The target is UPF0235 protein DWH78_15465 from Planctomycetota; the sequence shown may be one domain of it.

Target sequence: MTLSESWASCVKHLRGSVATLSELSAALLQTPDGVVIRVYVQPKARREQIVGMHGDRLKLAVTEPPDKGKATAAVLRLLAASVNIAPSQTETIRGDISRQKDVLLRGLTVPQVAAAILEVLKIAR

Starting binder: SPAMERFFELADRAHEAIQSGESDEAVDELMRELERLAREEESVEYAVLFELVMKRLRRELRRRRRQ

Predicted complex (target, then binder):
């Protein structure tokens, strides 16, 4: 959200995001260590971005090829940047060689992750 | 939802207090109550909305304090 948007418009826009937040929360699981986010990875994309929902997973595009962990490293960097944590706070816990990955984001809550991702999706508009 | 309506009612009040130049003490009191409501909210969707509103209000307050 930006300060150029009026307060009334900002509140109306946020109230309208409930369905999107409901879909996104299906990809997120709270744990004691942080949030596990379920993603679907599109490697060799033209640009790095959070694309949107792909079933019950968040679709991420990365420019790196799938080989030798390059796409995985790019996914971790993209997620860390998107939720404002260090890359060392991210870890693939499932799907290390798969397009379907589960990634731990340490030290965050589900609301924090969901808010950050919604802002990334809305800014790209 | 009564909790959602109460939160946004209080958020509108905090926005007005910030913009009209009410004391930092009065604004901080409103902000603390909003933070409490957000923390107590069990619905993920509403908790996220409340946090985003709080982020906007904090930006408005920081902008005011730089003047």
């Amino acid at each position: 959200m930006t300060l150029s948007e009026s307060w009334a418009s900002c509140v109306k826009h946020l109230r309208g995001s409930v369905a999107t937040l409901s879909e996104l929360s299906a990809a997120l699981l709270q744990t004691p260590d942080g949030v596990v986010i379920r993603v679907y990875v599109q490697p060799k994309a033209r640009r790095e971005q959070i694309v949107g929902m792909h079933g019950d997973r968040l679709k991420l595009a990365v420019t790196e090829p799938p080989d030798k962990g390059k796409a995985t490293a790019a996914v971790l960097r993209l997620l860390a940047a998107s939720v404002n944590i260090a890359p060392s706070q991210t870890e693939t816990i499932r799907g290390d060689i798969s397009r379907q990955k589960d990634v731990l984001l340490r030290g965050l809550t589900v609301p924090q992750v969901a808010a950050a991702i919604l802002e990334v999706l809305k800014i790209a508009r | 939802s009564p909790a959602m309506e109460r939160f946004f009612e209080l958020a509108d009040r905090a926005h007005e207090a910030i913009q009209s130049g009410e004391s930092d003490e009065a604004v901080d009191e409103l902000m603390r109550e909003l933070e409490r409501l957000a923390r107590e909210e069990e619905s993920v969707e509403y908790a996220v909305l409340f946090e985003l509103v709080m982020k906007r209000l904090r930006r408005e307050l920081r902008r005011r304090r730089r003047q």

Every structure and every outcome described here is computed, not measured.

What happens when the starting design, the first incumbent (best design so far), takes Asp12Thr on helix 1 together with Glu45Leu, Leu49Ser and Leu57Met on helix 3?

Result: Predicted affinity is much lower, and the incumbent stays. In the incumbent, the binder's Asp12 hydrogen-bonds to the target's Trp7, Glu45 reaches Leu21 and Ser22, Leu49 lies against Leu14 and Leu21, and Leu57 touches Trp7. The variant has no reliable predicted interface. Small, polar Ser49 may give up greasy contact in this setting, but the substitutions cannot be separated.

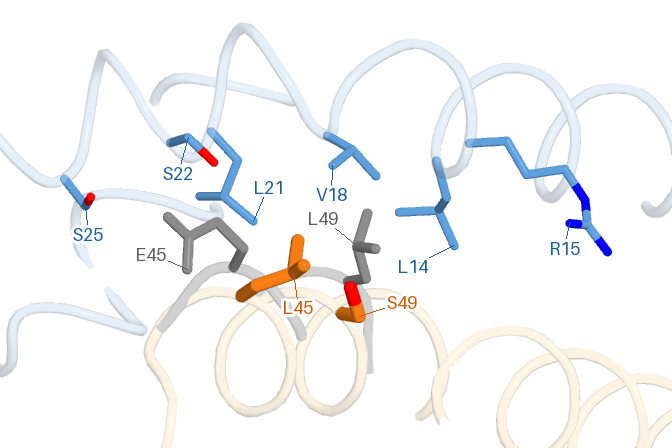
Close-up of Glu45Leu and Leu49Ser near target residues Leu14, Val18, Leu21 and Ser22, with old side chains gray, new ones orange and the target's residues blue. The close-ups each come from a single predicted structure, whose polar contacts are dashed; the text counts only contacts that most of the models share.

How does the incumbent respond to Ala26Glu on helix 2, with Val44Leu and Arg56His on helix 3?

Result: Lower predicted affinity; the incumbent is kept. Residue 26 touches nothing on the target before or after. Leu44 adds Leu21, Ser25 and Pro111 to Val44's contact with Val110. His56 loses Arg56's hydrogen bonds to the backbone of Thr2 and Glu5, but keeps Trp7 and gains Cys10. Elsewhere, the binder's Val53 loses Trp7 and Leu49 loses Leu21. These losses may outweigh the gains, though the contacts do not settle it.

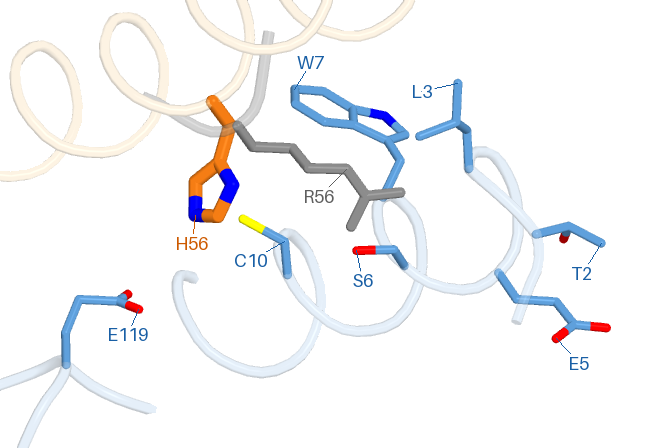
Close-up of Arg56His near target residues Thr2, Glu5, Trp7 and Cys10.

Can the incumbent take Asp12Lys on helix 1 with Glu45Met and Val48Ala on helix 3?

Result: It is predicted to bind with much lower affinity, so the incumbent remains. Asp12's hydrogen bond to the target's Trp7 and Glu45's contacts with Leu21 and Ser22 are both at stake, and the model finds no dependable interface to replace them. Val48 normally sits against Leu21, Pro111, Ala114 and Ala115. Alanine is smaller and probably fills that patch less well, although the other substitutions may contribute.

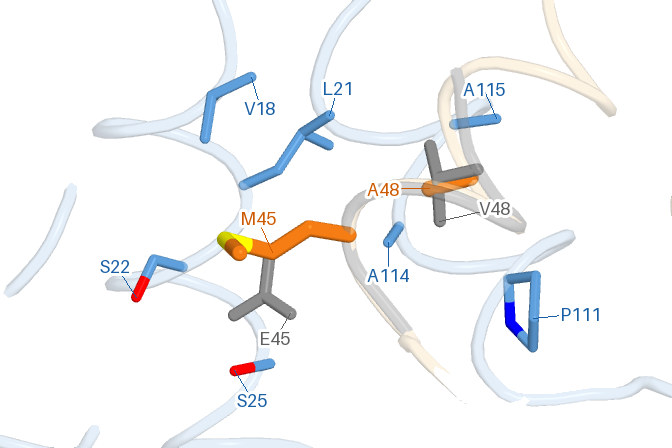
Close-up of Val48Ala and Glu45Met near target residues Leu21, Ser22, Pro111, Ala114 and Ala115.

What if His15Phe on helix 1 is joined by Leu52Ile and Val53Thr on helix 3?

Result: Predicted affinity drops a great deal, and the incumbent stands. His15 and Val53 both touch the target's Trp7, while Leu52 contacts Leu14, Ala115 and Glu119. None of these contacts can be traced in the variant, whose predicted placement is unreliable. Threonine brings a polar group to a spot where valine offers only greasy surface, a plausible but unisolated cost.

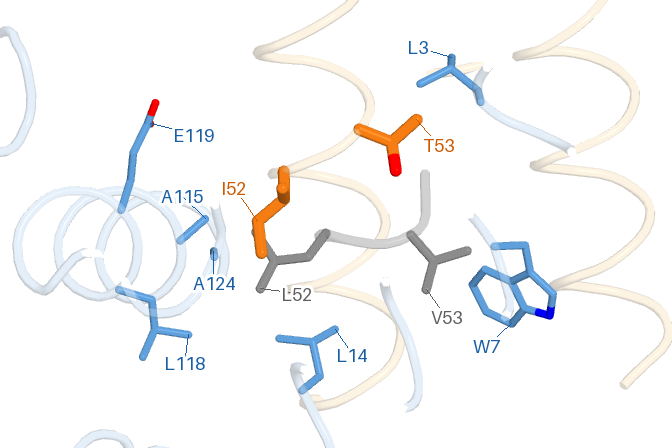
Close-up of Leu52Ile and Val53Thr near target residues Trp7, Leu14, Ala115 and Glu119.

Do larger side chains suit helix 1 at Ala11Leu and Asp12Trp, with Leu49Met and Leu52Arg on helix 3?

Result: Much lower predicted affinity; no change of incumbent. Ala11 touches the target's Trp7, to which Asp12 also hydrogen-bonds. On helix 3, Leu49 covers Leu14 and Leu21, and Leu52 covers Leu14, Ala115 and Glu119. The variant has no trustworthy predicted interface. Placing arginine's charge where leucine meets Leu14 and Ala115 is a likely problem, but it is not tested alone.

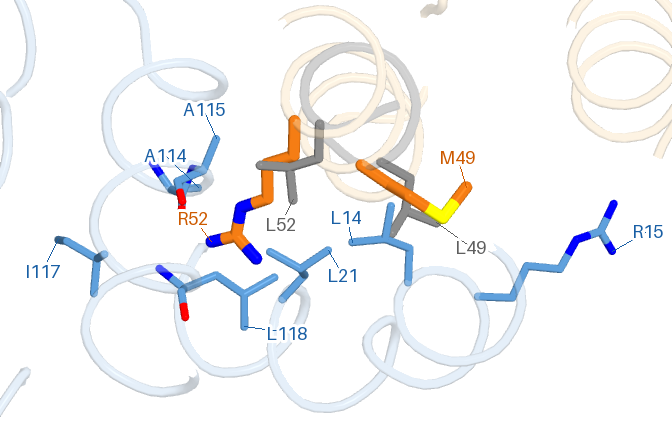
Close-up of Leu52Arg and Leu49Met, the variant laid onto the earlier design's pose, near target residues Leu14, Leu21 and Ala115.

How does the incumbent fare with His15Phe and Ala17Arg on helix 1 and Leu52Ile on helix 3?

Result: The variant has lower predicted affinity and is not carried forward. Phe15 keeps His15's contact with the target's Trp7 and adds Leu3 and Ser4. Residue 17 makes no steady contact either way. Ile52 keeps Leu14 and Ala115 but loses Glu119. Elsewhere, Lys55's salt bridge with Glu119 and Arg56's hydrogen bond to the backbone of Thr2 disappear. Gains and losses are mixed, so the contacts leave the cause open.

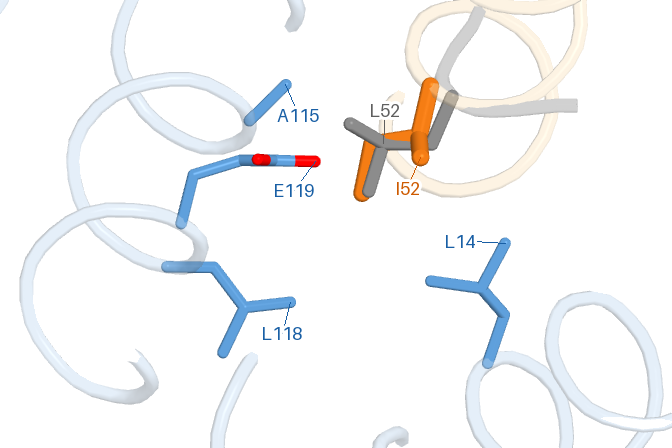
Close-up of Leu52Ile near target residues Leu14, Ala115, Leu118 and Glu119.

What do Glu5Arg, Phe8Leu and Asp12Arg on helix 1 do alongside Leu52Ile on helix 3?

Result: Predicted affinity is much lower, leaving the incumbent in place. Glu5 forms a salt bridge with the target's Arg15, Phe8 touches Val11 and Arg15, Asp12 hydrogen-bonds to Trp7, and Leu52 meets Leu14, Ala115 and Glu119. No reliable interface is predicted afterwards. Arg5 would bring positive charge toward positive Arg15, which may contribute, but the other substitutions cloud the answer.

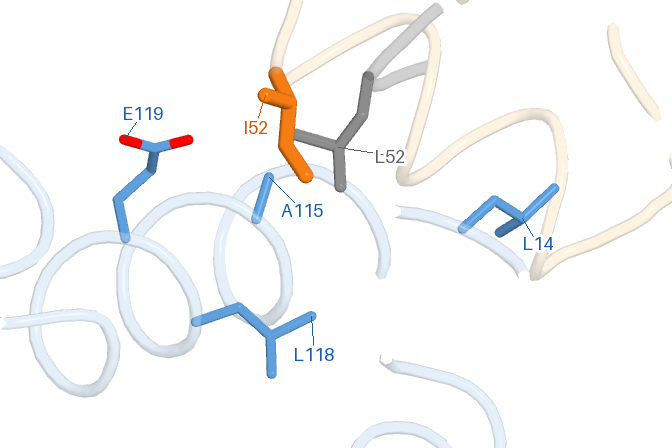
Close-up of Leu52Ile near target residues Leu14, Ala115, Leu118 and Glu119.

Would Glu5Arg and Phe8Ile on helix 1, with Leu49Val and Glu60Lys on helix 3, suit the target?

Result: Here predicted affinity is lower, and the incumbent holds. The binder shifts on the target. Arg5 makes no steady contact, so Glu5's salt bridge with Arg15 is gone, perhaps because the two positive charges repel. Ile8 trades Val11 and Arg15 for Trp7; Val49 keeps Leu14, loses Leu21 and gains Trp7. Lys60 loses Glu60's marginal touch on Trp7. Asp12's hydrogen bond to Trp7 also disappears.

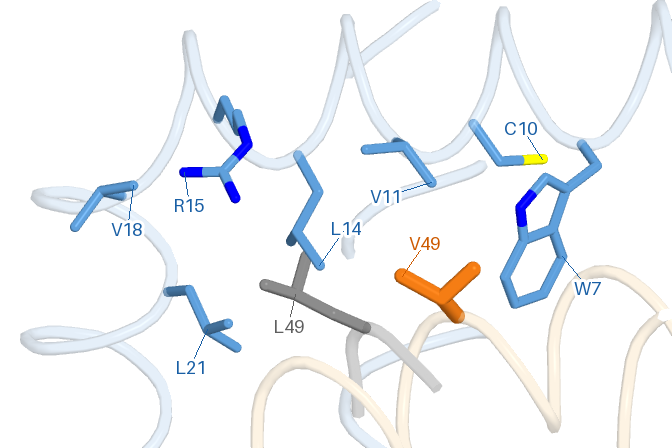
Close-up of Leu49Val near target residues Trp7, Val11, Leu14 and Leu21.

Can helix 3 accept Glu45Asn, Val48Leu and Arg56Tyr at once?

Result: This variant's predicted affinity is much lower, so it is set aside. Glu45 meets the target's Leu21 and Ser22, Val48 fits against Leu21, Pro111, Ala114 and Ala115, and Arg56 hydrogen-bonds to the backbone of Thr2 and Glu5 while touching Trp7. The new model gives no dependable interface. Leucine is larger than valine and may crowd the patch at 48, though the test does not isolate it.

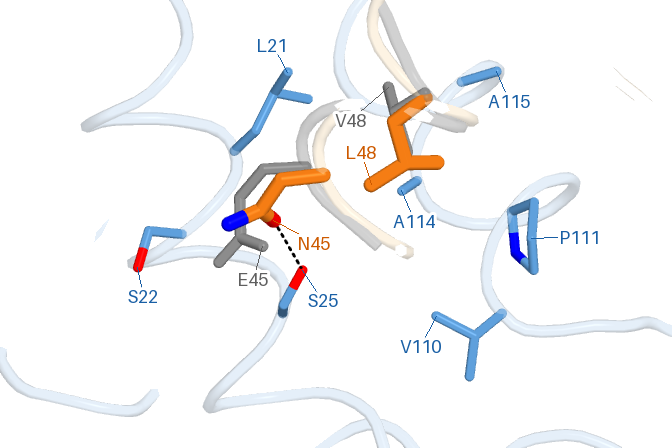
Close-up of Val48Leu and Glu45Asn near target residues Leu21, Ser22, Pro111, Ala114 and Ala115.

What follows from Phe8Ala, Ala11Trp and His15Asn, all on helix 1?

Result: Lower predicted affinity, with the incumbent unchanged. Ala8 loses Val11 and Arg15 and touches Trp7 instead. Trp11 keeps Ala11's contact with Trp7 and adds Ser6 and Cys10. Asn15 trades Trp7 for Leu3 and a hydrogen bond to the backbone of the target's Glu5. The binder shifts, losing Glu5's salt bridge with Arg15 and Asp12's hydrogen bond to Trp7. Tryptophan's bulk may drive the shift, but three substitutions change together.

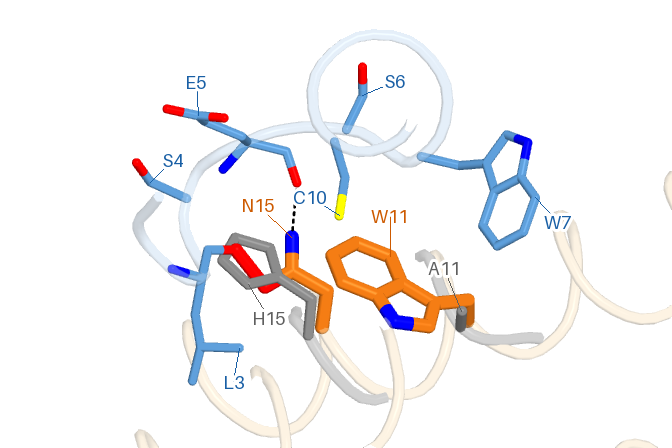
Close-up of Ala11Trp and His15Asn, the old binder laid onto the new pose, near target residues Leu3, Glu5, Ser6, Trp7 and Cys10.

How does helix 3 respond to Leu52Ile, Arg56His and Leu57Met?

Result: Predicted affinity is higher, and this variant becomes the incumbent. Ile52 keeps the target's Leu14 and Ala115 but not Glu119. His56 gives up Arg56's backbone hydrogen bonds and keeps Trp7, which Met57 also still touches. Lys55's salt bridge with Glu119 is lost, while Met4 gains Val18, Phe8 gains Leu14 and Val44 gains Ser25. The added greasy contacts may help, but the contacts do not fully explain the gain.

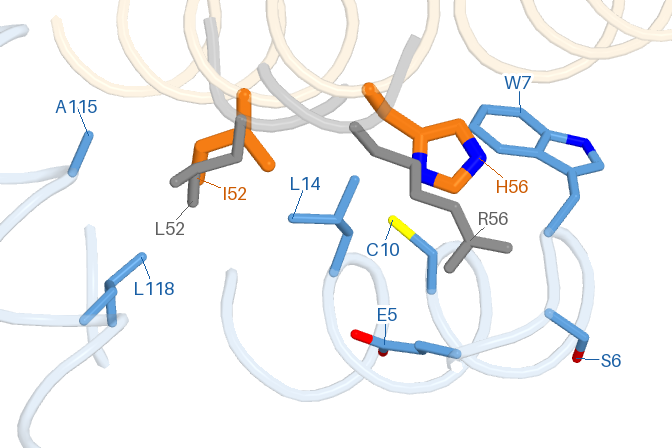
Close-up of Leu52Ile and Arg56His near target residues Trp7, Cys10, Leu14 and Ala115.

What do Phe8Leu and Asp12Arg on helix 1, Asp24Glu on helix 2 and Glu45Leu on helix 3 do to the new incumbent?

Result: The variant is carried forward as the incumbent, with higher predicted affinity. Leu8 has only marginal contact with Trp7, Leu14 and Arg15, where Phe8 covers Val11, Leu14 and Arg15. Arg12 replaces Asp12's hydrogen bond with side-chain contact on Trp7, and residue 24 touches nothing. Leu45 exchanges Ser22 for Val18 and keeps Leu21; leucine probably suits these greasy neighbors. The gain comes despite losing Glu5's salt bridge with Arg15, and belongs to the set.

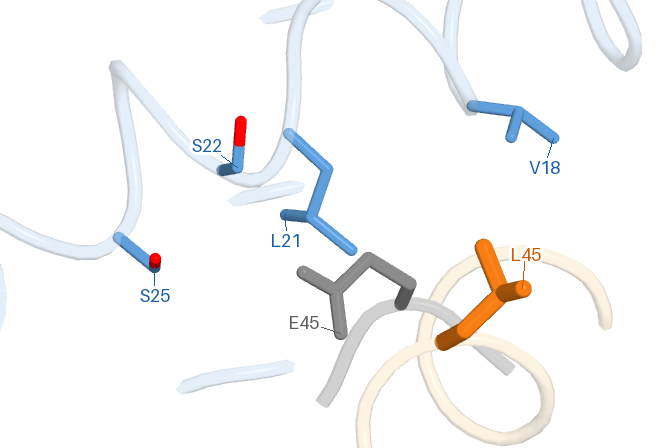
Close-up of Glu45Leu near target residues Val18, Leu21, Ser22 and Ser25.

Will helix 3 tolerate Val48Glu, Leu49Asn and Glu60Asp?

Result: Predicted affinity falls sharply; the incumbent remains. Val48 contacts the target's Leu21, Pro111, Ala114 and Ala115, Leu49 contacts Leu14, and Glu60 hydrogen-bonds to Ser6. The variant's placement is not reliably predicted. Glutamate would put a charge into the greasy patch beside residue 48, a likely cost, although the companion changes remain possible causes.

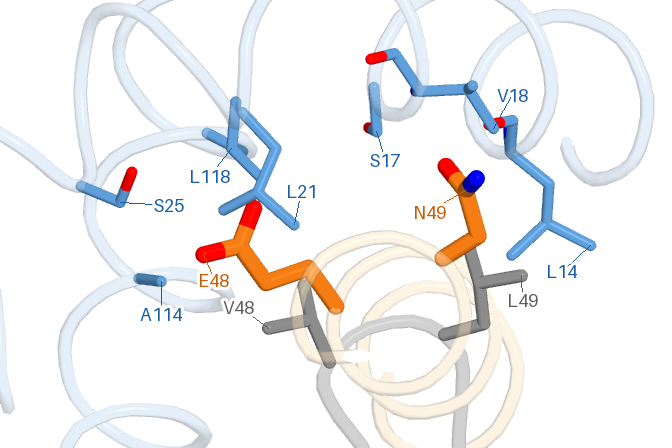
Close-up of Val48Glu and Leu49Asn, the variant laid onto the earlier design's pose, near target residues Leu14, Leu21 and Ala114.

What is the effect of His15Phe on helix 1 with Leu49Ala and Lys55Pro on helix 3?

Result: Much lower predicted affinity, so the incumbent is retained. Phe15 still touches the target's Leu3 and Trp7 but loses His15's hydrogen bond to the backbone of Leu3; its side chain has no polar group to make one. Ala49 keeps Leu14, and Pro55 loses a marginal touch on Ala116. Leu45 loses Val18, Val48 loses Ala114 and Val53 loses Leu14. The missing hydrogen bond may matter, but is not isolated.

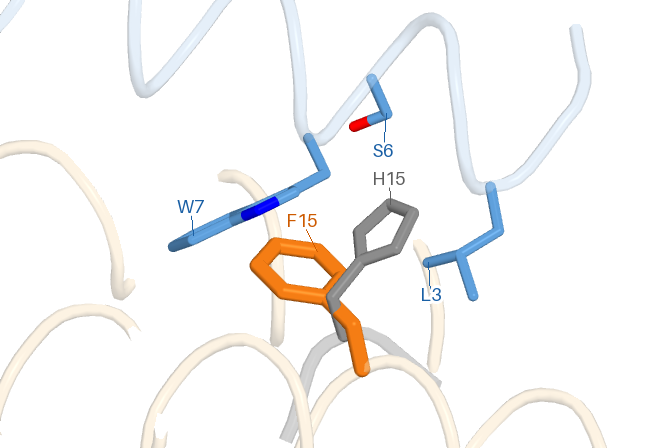
Close-up of His15Phe near target residues Leu3, Ser6 and Trp7.

How do Gln19Lys on helix 1 and Leu45Val, Ala47Glu and Lys55Glu on helix 3 change the incumbent?

Result: They leave predicted affinity much lower, and the variant is dropped. Gln19 touches the target's Leu3, Leu45 meets Val18 and Leu21, Ala47 sits against Pro111, and Lys55 only grazes Ala116. No reliable interface remains in the prediction. Glu47 would add bulk and charge beside Pro111, which is probably unfavorable, though no substitution is tested separately.

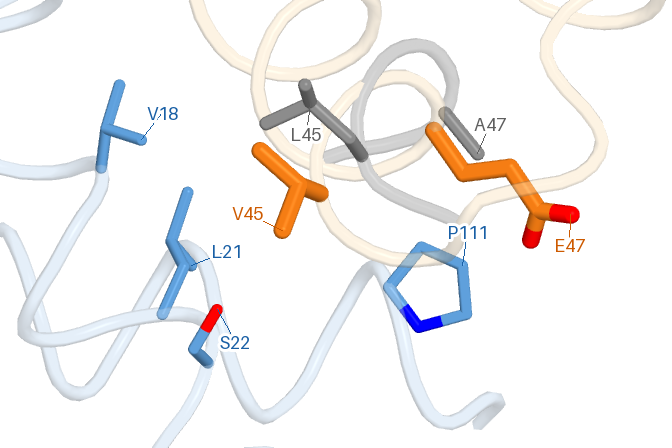
Close-up of Leu45Val and Ala47Glu near target residues Val18, Leu21, Ser22 and Pro111.

What changes with Arg39Asp on helix 2 and Val44Leu and Leu49Ser on helix 3?

Result: With higher predicted affinity, this variant becomes the incumbent. Residue 39 has no steady target contact before or after. Val44 has none either, but Leu44 reaches Leu21 and Pro111, perhaps because it is larger. Ser49 keeps Leu49's contact with Leu14. Leu45 loses Val18, Val48 loses Ala114 and Val53 loses Leu14, so the gain is not simply a matter of more contact.

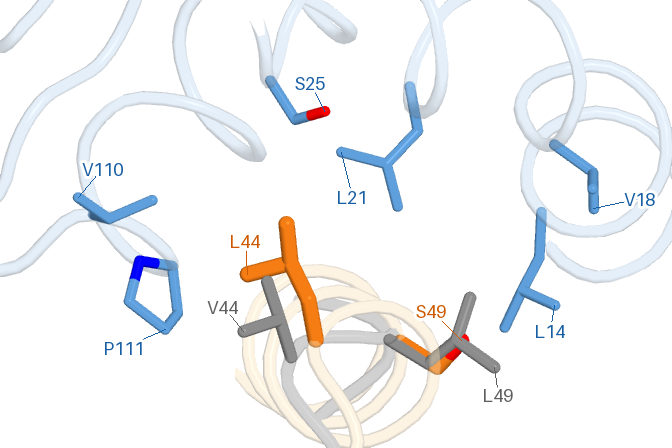
Close-up of Val44Leu and Leu49Ser near target residues Leu14, Leu21, Val110 and Pro111.

Do His15Phe and Gln19Gly on helix 1 combine well with Ser49Asn and Lys55Arg on helix 3?

Result: No; predicted affinity is much lower and the incumbent stays. Phe15 keeps the target's Leu3, swaps Trp7 for Cys10 and loses the hydrogen bond to Leu3's backbone. Gly19, lacking a side chain, loses Leu3. Asn49 keeps Leu14. Arg55 gains a salt bridge with Glu119 and contacts with Ala115 and Ala116, yet these do not rescue the variant. Lost polar contact at 15 may contribute.

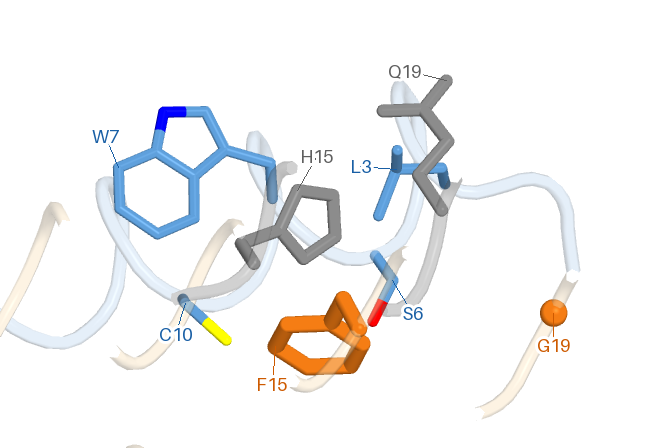
Close-up of His15Phe and Gln19Gly near target residues Leu3, Ser6, Trp7 and Cys10.

How does the incumbent compare with a variant carrying His15Tyr on helix 1 and Ser49Leu and His56Phe on helix 3?

Result: Predicted affinity is about the same, so the incumbent is kept. Tyr15 retains the hydrogen bond to the backbone of Leu3 and the contact with Trp7, and also touches Leu3's side chain. Leu49 still meets Leu14, while Phe56 keeps Ser6, Trp7 and Cys10. Contacts return from Leu45 to Val18, Val48 to Ala114 and Val53 to Leu14 without a net gain. Tyrosine's aromatic ring and polar group probably make it a fair stand-in for histidine.

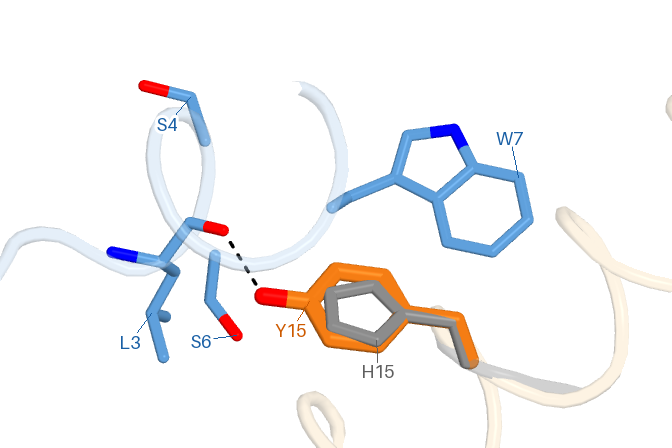
Close-up of His15Tyr near target residues Leu3, Ser4, Ser6 and Trp7.

Can the incumbent absorb His15Pro on helix 1 with Leu44Phe, Ala47Gly and Glu60Gln on helix 3?

Result: Predicted affinity is much lower, and the incumbent stays. His15 hydrogen-bonds to the backbone of the target's Leu3 and touches Trp7, Leu44 covers Leu21 and Pro111, Ala47 touches Pro111, and Glu60 hydrogen-bonds to Ser6. The variant yields no dependable interface. Proline's side chain cannot supply the hydrogen bond at 15, one possible cost among several.

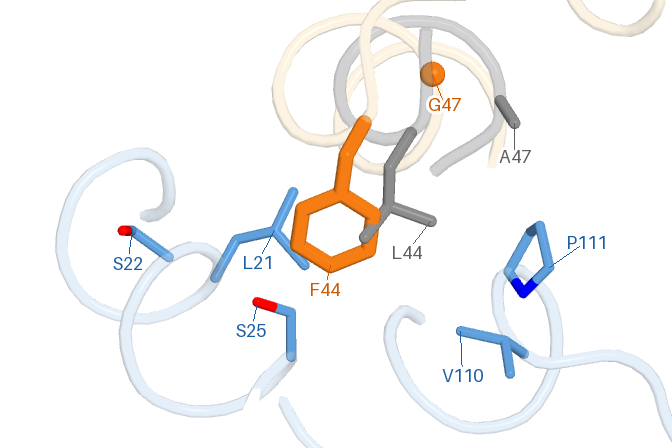
Close-up of Leu44Phe and Ala47Gly, the variant laid onto the earlier design's pose, near target residues Leu21, Val110 and Pro111.

Which design is best overall? It is the incumbent set by Arg39Asp, Val44Leu and Leu49Ser, with much higher predicted affinity than the starting binder.

Final binder: SPAMERFLELARRAHEAIQSGESEEAVDELMRELERLADEEESLLYAVSFEIVMKHMRRELRRRRRQ

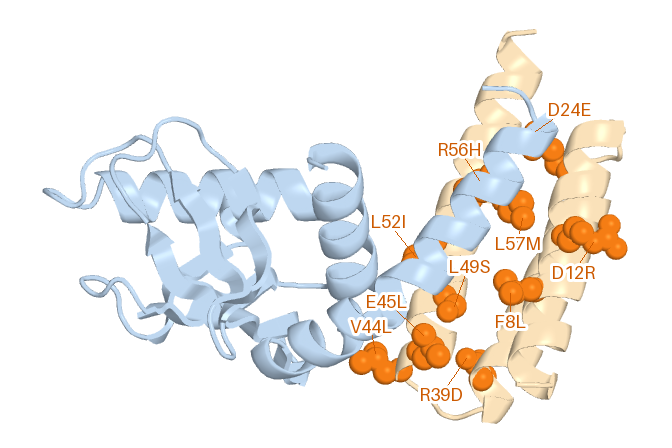
The whole final complex, target pale blue and binder pale orange, with side chains that differ from the start as orange spheres.

What does this target want from a binder? The predictions favor two helices that share the work. On helix 1, Ala11, Arg12 and His15 gather at the target's Trp7, while Gln19 touches Leu3. Position 15 favors an aromatic ring that can also hydrogen-bond: histidine and tyrosine hold up, whereas every variant with phenylalanine there does worse, always with other changes present.

On helix 3, Leu44, Leu45, Ala47 and Val48 cover the greasy surface around Leu21 and Pro111. Leucine appears in the best design at 44 and 45, but also in weaker combinations, so its value depends on context. Small Ala47 and mid-sized Val48 are best left alone: every variant that changes either does much worse, though never in isolation. Ser49 and Ile52 serve in the best design and also appear in failed sets. His56 meets Ser6, Trp7 and Cys10, where phenylalanine also seems acceptable, and Glu60 is worth keeping for its hydrogen bond to Ser6.

The predictions advise against charge at 47, 48 or 52, and against arginine at 5, facing Arg15. A new salt bridge with Glu119 is no guarantee of improvement, and neither is extra contact. Because substitutions are always made in groups, these are leads to test one at a time.